# Reading a Strand-Rich Target: A Minibinder Case Study

The target is the RHS repeat-associated core domain-containing protein from *Butyricimonas virosa*, of which the sequence shown may be one domain. The binder is a 63-residue minibinder. Every structure and every outcome below is computed; the changes in binding are predictions, not measurements.

Target sequence: MYKENKGEWTNDNRYKVSGLTYDQNGNIKTLIRNNSSGTILHDLTYTYANASNANAVSSIVNNGNTKNFSYDENGNMISDGNRGVTISYNEINLPKEISKSSEIISYIYNANGEKLAMKVGSSLTYYRG

Starting design: MSADEFLEIFGEEAYERLKEVMERRRSLSEAVLKNLFVPYFIVLDADPDEFDEFFRELRREVS

Folding the sequences together gives this model.
Amino acid sequence: MYKENKGEWTNDNRYKVSGLTYDQNGNIKTLIRNNSSGTILHDLTYTYANASNANAVSSIVNNGNTKNFSYDENGNMISDGNRGVTISYNEINLPKEISKSSEIISYIYNANGEKLAMKVGSSLTYYRG
Amino acid sequence: MSADEFLEIFGEEAYERLKEVMERRRSLSEAVLKNLFVPYFIVLDADPDEFDEFFRELRREVS
């Protein structure tokens, strides 16, 4: 998922959250976010269903809607049910492809793991660094 | 995202708990440590790489 102005907080994300609770492993269990008018934007409950990492989110319920996440054996997230994407990784655990619906975003790296290019469909964008 | 921005939104307790967990688990892989940030970028509707600077800053602090 891309934003036009990366590094800028241009939406309601600047408001302080409330309703924070924590589990015994230090993870957030609950969180509420309101806009400036007091309307609930997020009412979140997080679940950590611990196969091999007690701090990895397995699912959320956000305003009554459940979204799931999954991970590979190296701990990399391979499915983000909240954004509706799947992610694959290269041999050094850098994201290789991100797939959402029918759109695929691919990354090309140099030998040092530096990102050289991004391919969106048939369009290629080079990173100047 | 900076530490100041995180503190403004999530507060000191969230910051200290995240730091404590990262310090306790600091020998684990980067992929595993970055999973600690998932709850927060979900709230902000942010791309995970928007947290990379904060992740590196916090990792340096707990090293």
């Amino acid at each position: 998922m891309y934003k036009e102005n990366k590094g800028e907080w241009t939406n309601d994300n600047r408001y302080k959250v409330s309703g924070l609770t924590y589990d015994q492993n230090g993870n957030i269990k609950t969180l509420i976010r309101n806009n400036s008018s007091g309307t609930i934007l997020h009412d979140l409950t997080y679940t950590y269903a611990n196969a091999s990492n007690a701090n990895a989110v397995s699912s959320i319920v956000n305003n009554g809607n459940t979204k799931n996440f999954s991970y590979d054996e190296n701990g990399n997230m391979i499915s983000d049910g909240n954004r509706g994407v799947t992610i694959s990784y290269n041999e050094i655990n850098l994201p290789k492809e991100i797939s959402k619906s029918s759109e695929i975003i691919s990354y090309i790296y140099n030998a040092n793991g530096e990102k050289l290019a991004m391919k969106v469909g048939s369009s290629l964008t080079y990173y100047r660094g | 995202m900076s530490a100041d921005e995180f503190l403004e939104i999530f507060g000191e307790e969230a910051y200290e708990r995240l730091k404590e967990v990262m310090e306790r688990r600091r020998s684990l892989s980067e992929a595993v440590l970055k999973n600690l940030f998932v709850p927060y970028f979900i709230v902000l509707d942010a791309d995970p790489d928007e947290f990379d600077e904060f992740f590196r800053e916090l990792r340096r602090e707990v090293s």

The starting design is modelled with its first three helices and the following loop against the target, while helix 4 scarcely takes part. In helix 1, binder Glu8 forms a salt bridge with target Arg14, and binder Phe10 covers target Val17 and Leu31. Helix 2 runs past target Tyr22, Asn25 and Gly26. Helix 3 places binder Ile42 on a greasy patch of target strands, Leu44, Ile60 and Phe69, and binder Asp47 in the loop pairs with target Arg83. Each design below applies several swaps at once to the template, the best design so far.

## 1. Helix 2, helix 3 and the loop

What is modelled here is Ala14→Ser, Arg25→Phe, Tyr40→Phe and Asp45→Ser together, and the set appears to impair binding to the target severely. The template stays. Before the swaps, binder Arg25 hydrogen-bonds to target Asn55, Tyr40 lies on target Ile28, and the backbone of Ala14 bonds to target Tyr22. Afterwards the model finds no placement it can trust. Phenylalanine cannot replace arginine's polar contact, which may contribute.

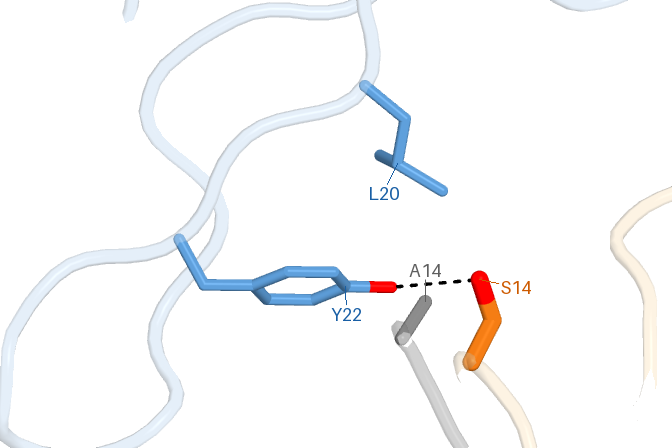
Close-up of Ala14→Ser near target Leu20 and Tyr22, with the old side chain gray, the new one orange and the target's residues blue. Throughout, dashed lines are the polar contacts of just the one model drawn; a bond that most other predictions lack is treated as absent in the text.

## 2. Helices 2 and 3 and the loops

The variant carrying Glu13→Met, Ser29→Thr, Leu36→Lys and Asp47→Trp binds the target far worse, probably, and the template is kept. Binder Glu13 had rested on target Tyr22, Leu36 on target Asn55, and Asp47 had paired with target Arg83. None of these contacts can be traced in the variant, whose docking is left unresolved. One likely factor is that tryptophan has no charge to offer Arg83.

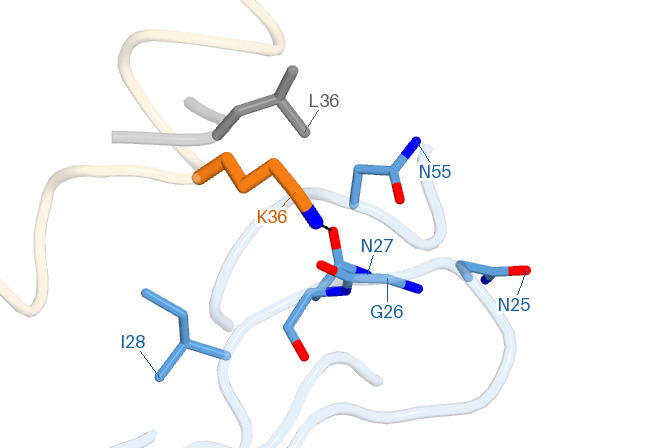
Close-up of Leu36→Lys with target Asn25, Gly26, Asn27, Ile28 and Asn55.

## 3. From helix 1 to the loop

Per the model, Ile9→Leu, Glu13→Ile, Phe41→Gln and Ala46→Trp probably do not alter affinity for the target, so the template stands. Binder Leu9 moves to target Tyr15, giving up target Arg14 and a backbone pairing with Val17. Ile13 keeps its place on target Tyr22, Gln41 grazes target Arg83 as Phe41 did, and Trp46 loses the backbone bond to Arg83. The binder shifts, and Phe10 gains target Ile28 while losing Val17. Gains and losses may simply offset.

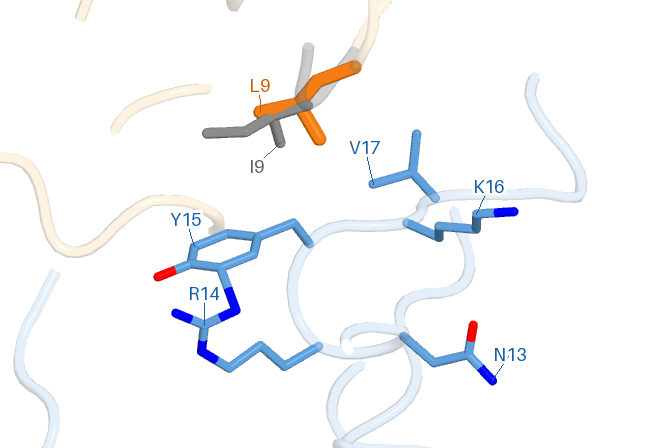
Close-up of Ile9→Leu with target Asn13, Arg14, Tyr15, Lys16 and Val17.

## 4. Helices 1, 2 and 3

With Phe10→Tyr, Arg17→Leu, Asn35→Val and Tyr40→His, predicted binding deteriorates sharply versus the template, which is retained. Binder Asn35 sits in the middle of helix 3, touching target Ala56 and Tyr71 and hydrogen-bonding through its side chain to the backbone of target Gly75. Valine cannot make that bond, a plausible part of the loss. The model offers no reliable pose, so the other three swaps cannot be judged separately.

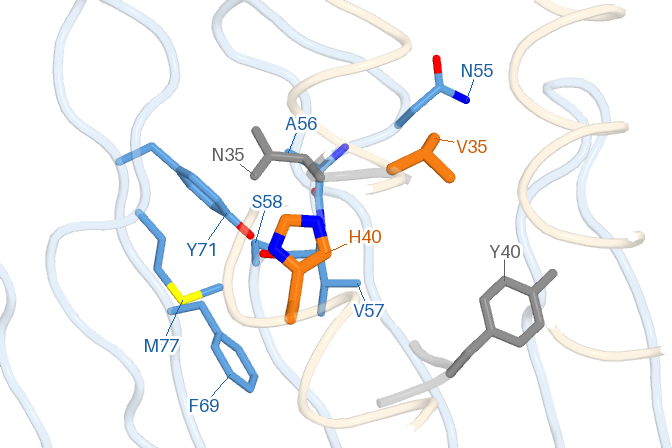
Close-up of Asn35→Val and Tyr40→His, the variant laid onto the earlier design's pose, with target Asn55, Ala56, Val57, Ser58, Phe69, Tyr71 and Met77.

## 5. Helix 1, helix 2 and the loop

Once Glu8→Asp, Ile9→Met, Val21→Asp and Asp47→Gln are introduced, the binder becomes, by prediction, a weaker one, and the template is unchanged. Binder Met9 keeps its backbone pairing with target Val17, but Asp8 no longer bridges to target Arg14, and Asp21 only skims target Asn25 and Gly26. Gln47 merely brushes target Arg83. Glutamine is uncharged, so the lost salt bridge there probably contributes.

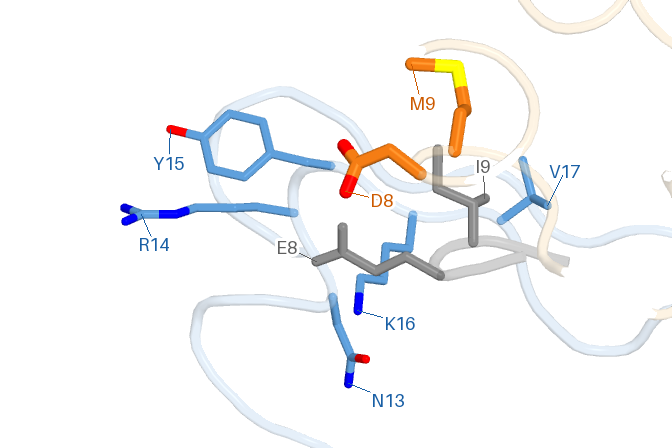
Close-up of Ile9→Met and Glu8→Asp with target Asn13, Arg14, Tyr15, Lys16 and Val17.

## 6. Helix 1, helix 2 and the loop again

Probably, Phe10→Val, Val21→Thr, Arg25→Tyr and Leu44→Tyr leave the binder holding the target less tightly, and the template stays. Binder Phe10 had covered target Val17 and Leu31; Val10 reaches neither properly. Valine is smaller and lacks the ring, which may explain some of the loss. Thr21 does gain a side-chain hydrogen bond to the backbone of target Asn25, but Tyr25 loses Arg25's bond to target Asn55.

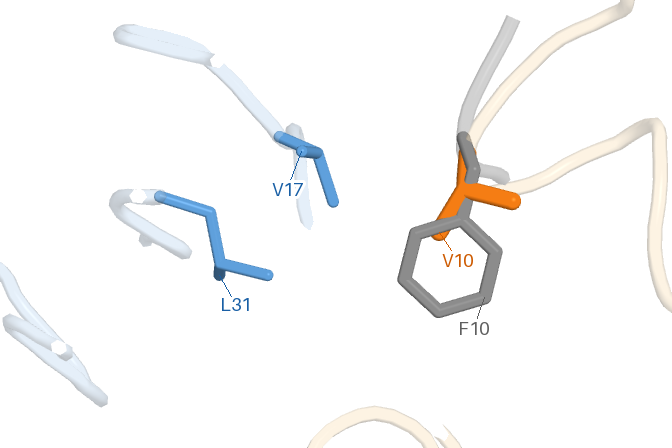
Close-up of Phe10→Val with target Val17 and Leu31.

## 7. One position in each of four stretches

What is modelled here is Glu8→Ile, Val21→Leu, Arg25→Tyr and Ile42→Tyr, and the set appears to leave binding to the target unaffected. The template is kept. Ile8 gives up the salt bridge to target Arg14, yet Tyr25 keeps the hydrogen bond to target Asn55 and also lies against it. Tyr42 holds on to target Leu44 and Ile60 and extends to Asn62, Lys67 and Asn82, though it leaves Phe69. Its larger ring may help offset losses elsewhere.

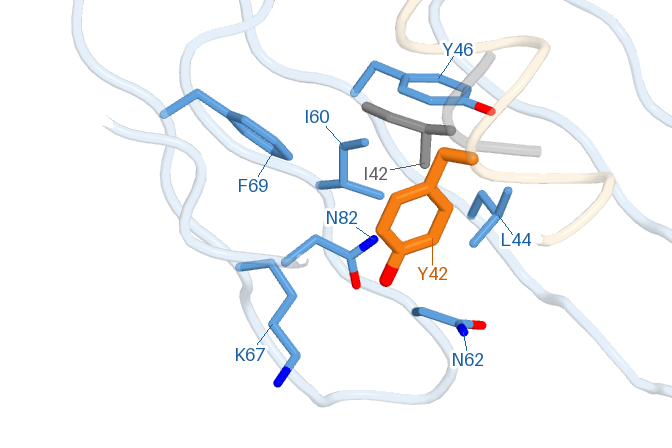
Close-up of Ile42→Tyr with target Leu44, Tyr46, Ile60, Asn62, Lys67, Phe69 and Asn82.

## 8. Helix ends and helix 3

The Glu5→Val, Ala14→Lys, Leu36→Gly and Glu50→Leu variant binds the target far worse, probably, and the template holds. Binder Glu5 and Glu50 had no steady partner on the target, so attention falls on Ala14, beside target Tyr22, and Leu36, on target Asn55. Glycine removes Leu36's side chain altogether, a likely contributor. No dependable docked arrangement emerges to settle the matter.

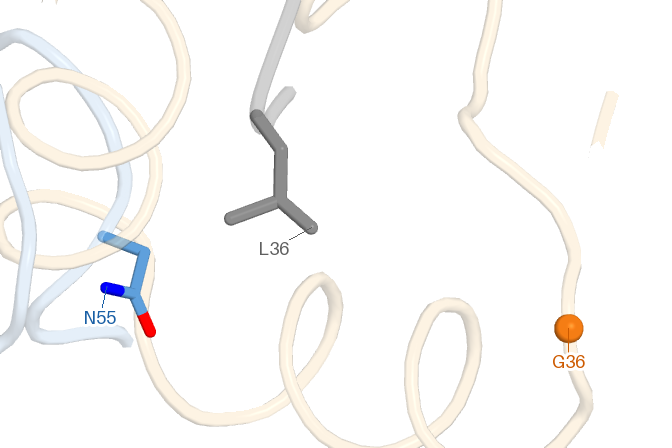
Close-up of Leu36→Gly, the variant laid onto the earlier design's pose, with target Asn55.

## 9. Helix 3 with two outlying positions

Per the model, Glu5→Trp, Glu13→Asp, Val38→Ala and Tyr40→Ser probably lower affinity for the target by a wide margin. The template is retained. Binder Val38 had filled in against target Val57 and Met77, with Tyr40 on target Ile28. Alanine and serine are both much smaller than what they replace, so lost contact area is a reasonable suspicion, but the variant's pose is too uncertain to confirm it.

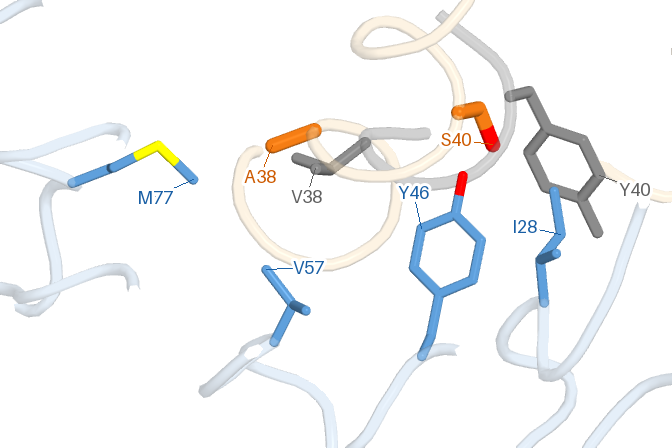
Close-up of Val38→Ala and Tyr40→Ser with target Ile28, Tyr46, Val57 and Met77.

## 10. Helix 1, helix 2 and the loop residues

With Glu8→Asp, Ala14→Val, Leu44→Met and Ala46→Ser, binding is expected to deteriorate versus the template, which stays in place. Binder Ser46 keeps its backbone bond to target Arg83, and Met44 adds another. Against that, Asp8 loses target Arg14 and Val14 loses its backbone bond to target Tyr22. The binder also shifts, taking Phe10 off target Leu31 and Glu13 off Tyr22. The contacts do not single out a cause.

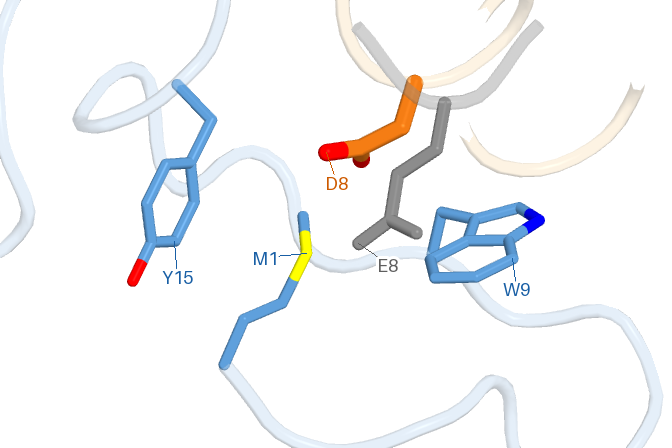
Close-up of Glu8→Asp, the old binder laid onto the new pose, with target Met1, Trp9 and Tyr15.

## 11. From helix 2 to helix 4

Once Arg25→Tyr, Val32→Asn, Val43→Phe and Asp49→Val are introduced, the binder becomes neither tighter nor weaker, by prediction, and the template is unchanged. Binder Phe43 spreads over target Val17, Leu31, Arg33, His42 and Leu44, as its larger ring allows, and Val49 finds target Tyr107 and Lys115. Yet the binder shifts, and Phe10 loses target Leu31 while Glu13 and Ala14 lose Tyr22. More contact at one position does not guarantee a better whole.

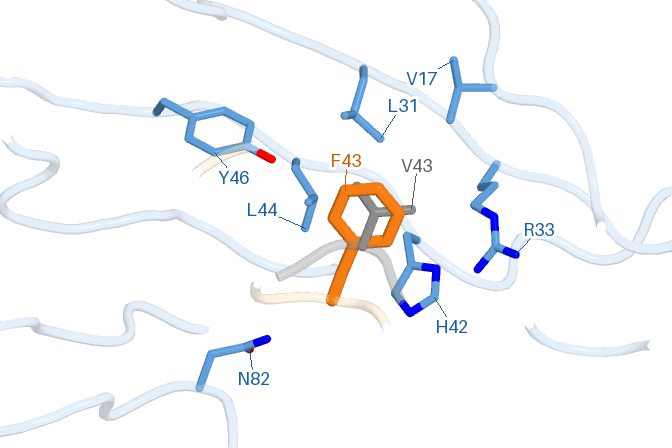
Close-up of Val43→Phe, the old binder laid onto the new pose, with target Val17, Leu31, Arg33, His42, Leu44, Tyr46 and Asn82.

## 12. Four polar substitutions

Probably, Glu8→His, Arg17→Lys, Val32→Gln and Leu44→Arg leave the binder holding the target just as tightly, and the template stays. His8 loses the salt bridge to target Arg14. Lys17 still lies on target Tyr22, perhaps because it keeps a long, positively charged side chain. Gln32 gains a backbone bond to target Asn53, and Arg44 finds no steady partner.

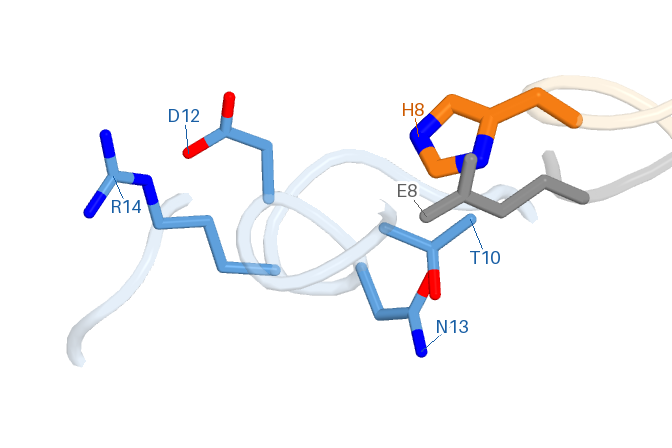
Close-up of Glu8→His with target Thr10, Asp12, Asn13 and Arg14.

## 13. Helices 2, 3 and 4

What is modelled here is Val21→His, Pro39→Gln, Pro48→Tyr and Phe51→Met, and the set appears to enhance binding to the target. All four swaps carry forward into a new template. Binder Gln39 keeps its backbone bond to target Tyr46 and adds side-chain hydrogen bonds to Asn27, Tyr48 and the backbones of Ile28 and Asn55, something proline's side chain cannot do. His21 bonds to target Asn55 and the backbones of Asn25 and Gly26. Tyr48, formerly an idle proline, meets target Met77, Asp80, Arg83, Val85 and Ile87. Met51 touches nothing steadily. The gain belongs to the set, and it comes despite losing the Glu8 salt bridge.

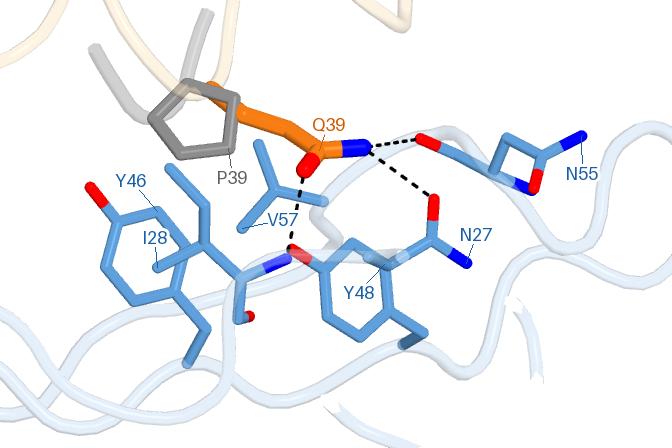
Close-up of Pro39→Gln with target Asn27, Ile28, Tyr46, Tyr48, Asn55 and Val57.

## 14. Helix 1 through helix 3

The Glu8→Ser, Arg17→Tyr, Ala31→Leu and Ile42→Trp variant binds the target worse, probably, so the template from design 13 remains. Tyr17 still covers target Tyr22 and adds Gly26. Trp42 touches more than Ile42 did, including target Leu44, Asn62 and Lys67, but loses Tyr46. The binder shifts, and His21 drops its hydrogen bonds to target Asn55 and the Asn25 backbone. The contacts do not clearly explain the loss.

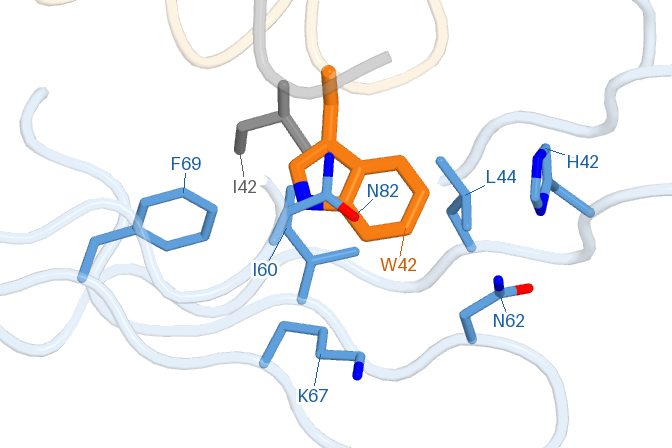
Close-up of Ile42→Trp with target His42, Leu44, Ile60, Asn62, Lys67, Phe69 and Asn82.

## 15. Helices 1 to 4

Per the model, Glu8→Lys, Arg17→Lys, Tyr40→Trp and Arg56→Gln probably lower affinity for the target, and the template is kept. Binder Trp40 stays on target Ile28 and adds Tyr22, while Lys17 keeps its own place on Tyr22. Gln39, however, loses its bond to the backbone of target Asn55. Lys8 also brings a positive charge towards target Lys16, which may be unfavorable.

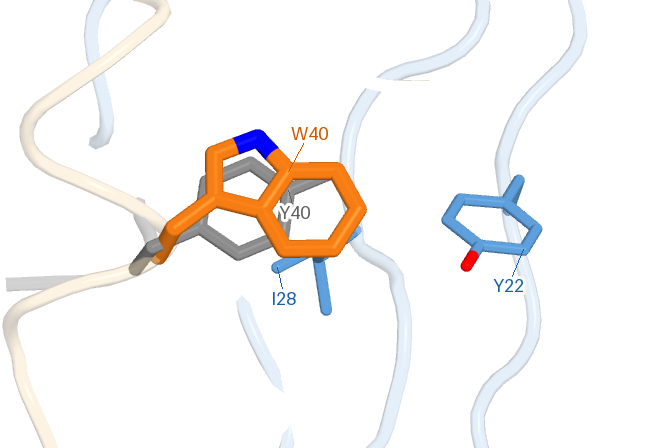
Close-up of Tyr40→Trp with target Tyr22 and Ile28.

## 16. Helix 1, helix 3 and helix 4

With Glu8→Met, Phe41→Asn, Tyr48→Ser and Glu53→His, predicted binding deteriorates greatly versus the template, which stays. Binder Tyr48 had spanned several target side chains and hydrogen-bonded to Asp80, while Glu53 had formed a salt bridge with target Lys115. Serine is too small to cover what tyrosine covered, a probable factor. The variant itself cannot be placed with confidence.

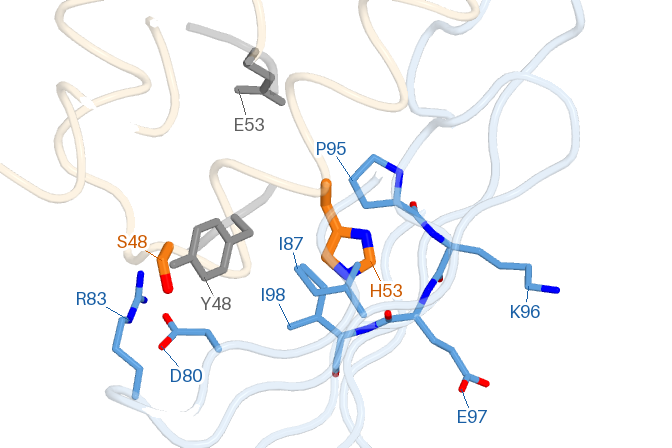
Close-up of Tyr48→Ser and Glu53→His, the variant laid onto the earlier design's pose, with target Asp80, Arg83, Ile87, Pro95, Lys96, Glu97 and Ile98.

## 17. Helix 3 and the loop after it

Once Ala31→Gly, Phe41→Trp, Val43→Pro and Leu44→Met are introduced, the binder becomes, by prediction, a tighter one, and all four swaps enter the new template. Trp41 keeps the backbone bond to target Arg83 and now also lies against that residue, as its broad ring may favor. Pro43 preserves Val43's contacts with target Leu31, His42 and Leu44, and Met44 gains a backbone bond to Arg83. Gly31 touches less than alanine did, and His21 loses two hydrogen bonds, so the improvement is a net one, shared by the set.

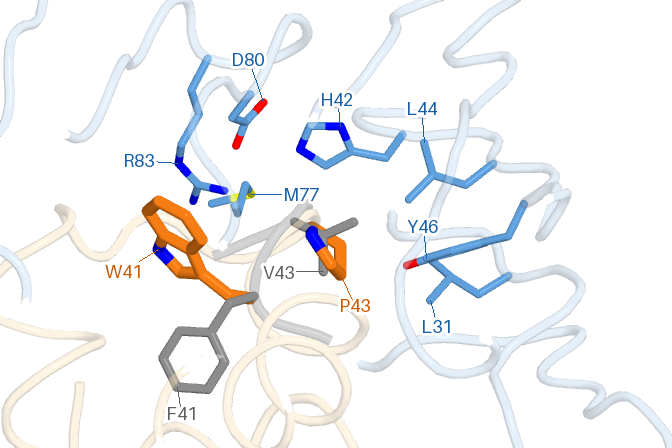
Close-up of Val43→Pro and Phe41→Trp with target Leu31, His42, Leu44, Tyr46, Met77, Asp80 and Arg83.

## 18. Helix 1, helix 3 and the loop

Probably, Ile9→Asp, Lys34→Met, Trp41→Lys and Ala46→Trp leave the binder holding the target much less tightly, and the template from design 17 stays. Binder Ile9 had paired with target Val17 through its backbone and rested on target Arg33. Aspartate puts a charge beside greasy Val17, a likely penalty. Trp41 and Ala46 had both engaged target Arg83, but the model yields no clear pose to show what remains.

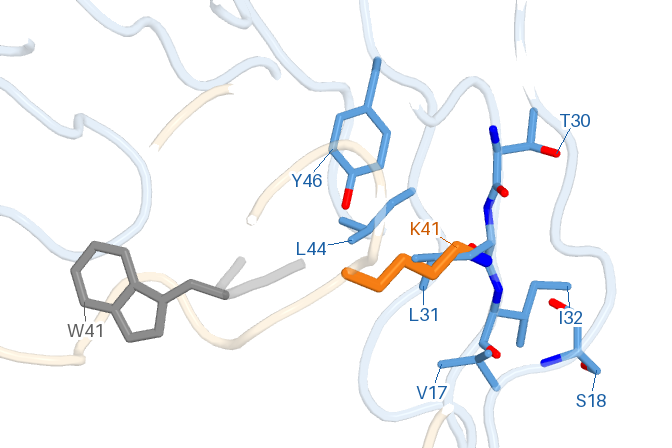
Close-up of Trp41→Lys, the variant laid onto the earlier design's pose, with target Val17, Ser18, Thr30, Leu31, Ile32, Leu44 and Tyr46.

## 19. Helix 2 and helix 3

What is modelled here is Arg25→Ala, Leu36→Trp, Tyr40→Phe and Trp41→Asp, and the set appears to impair binding to the target severely. The template is unchanged. Arg25 and Leu36 had made only light contact, whereas Tyr40 lay on target Ile28 and Trp41 on target Arg83. Aspartate has the opposite charge to Arg83, so the loss of the broad aromatic surface is the likelier problem. Again, no trustworthy arrangement is found.

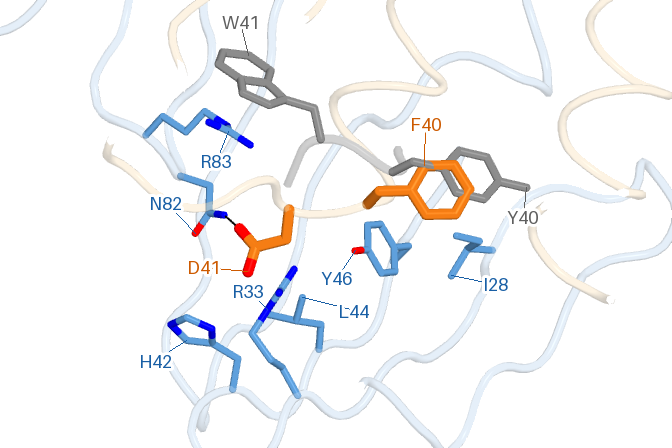
Close-up of Trp41→Asp and Tyr40→Phe with target Ile28, Arg33, His42, Leu44, Tyr46, Asn82 and Arg83.

## The overall best

Design 17 is the overall best, combining the swaps of designs 13 and 17. It is predicted to bind far better than the starting design, with a confidently modelled interface.

Final design: MSADEFLEIFGEEAYERLKEHMERRRSLSEGVLKNLFVQYWIPMDADYDEMDEFFRELRREVS

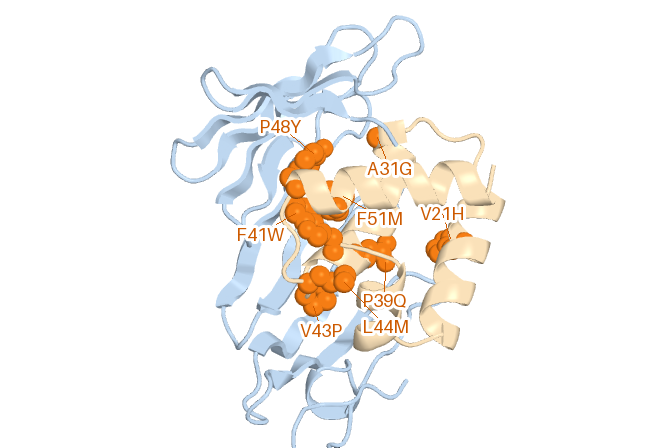
The whole final complex, target pale blue and binder pale orange, with the side chains that differ from the start as orange spheres.

## What this target wants from a binder

The predictions favor a binder whose helix 3 does most of the work. Position 42 needs a sizeable hydrophobic side chain over target Leu44, Tyr46, Ile60 and Phe69: isoleucine serves, tyrosine is tolerated, and tryptophan appears only in a weaker set. Position 39 suits glutamine, whose polar side chain answers target Asn27, Tyr48 and nearby backbone. Asn35, Val38 and Tyr40 are best kept, since every set that alters them is predicted to weaken binding, though none tests them alone.

Around target Arg83, an aromatic residue at position 41 looks valuable in the later templates, and proline at 43 keeps the neighboring hydrophobic contacts. In helix 1, position 9 favors an uncharged aliphatic residue and position 10 phenylalanine, beside target Val17 and Leu31. In helix 4, tyrosine at 48 reaches target Ile87, Pro95 and Ile98, while acidic Asp49, Asp52 and Glu53 suit target Lys115.

What to avoid is shrinking the large side chains of helix 3, or placing a charge at position 9. The salt bridge from Glu8 to target Arg14 seems dispensable: several sets lose it without predicted harm. Because swaps always came in groups, these are leanings, not proofs, and contact counts alone do not foretell the outcome.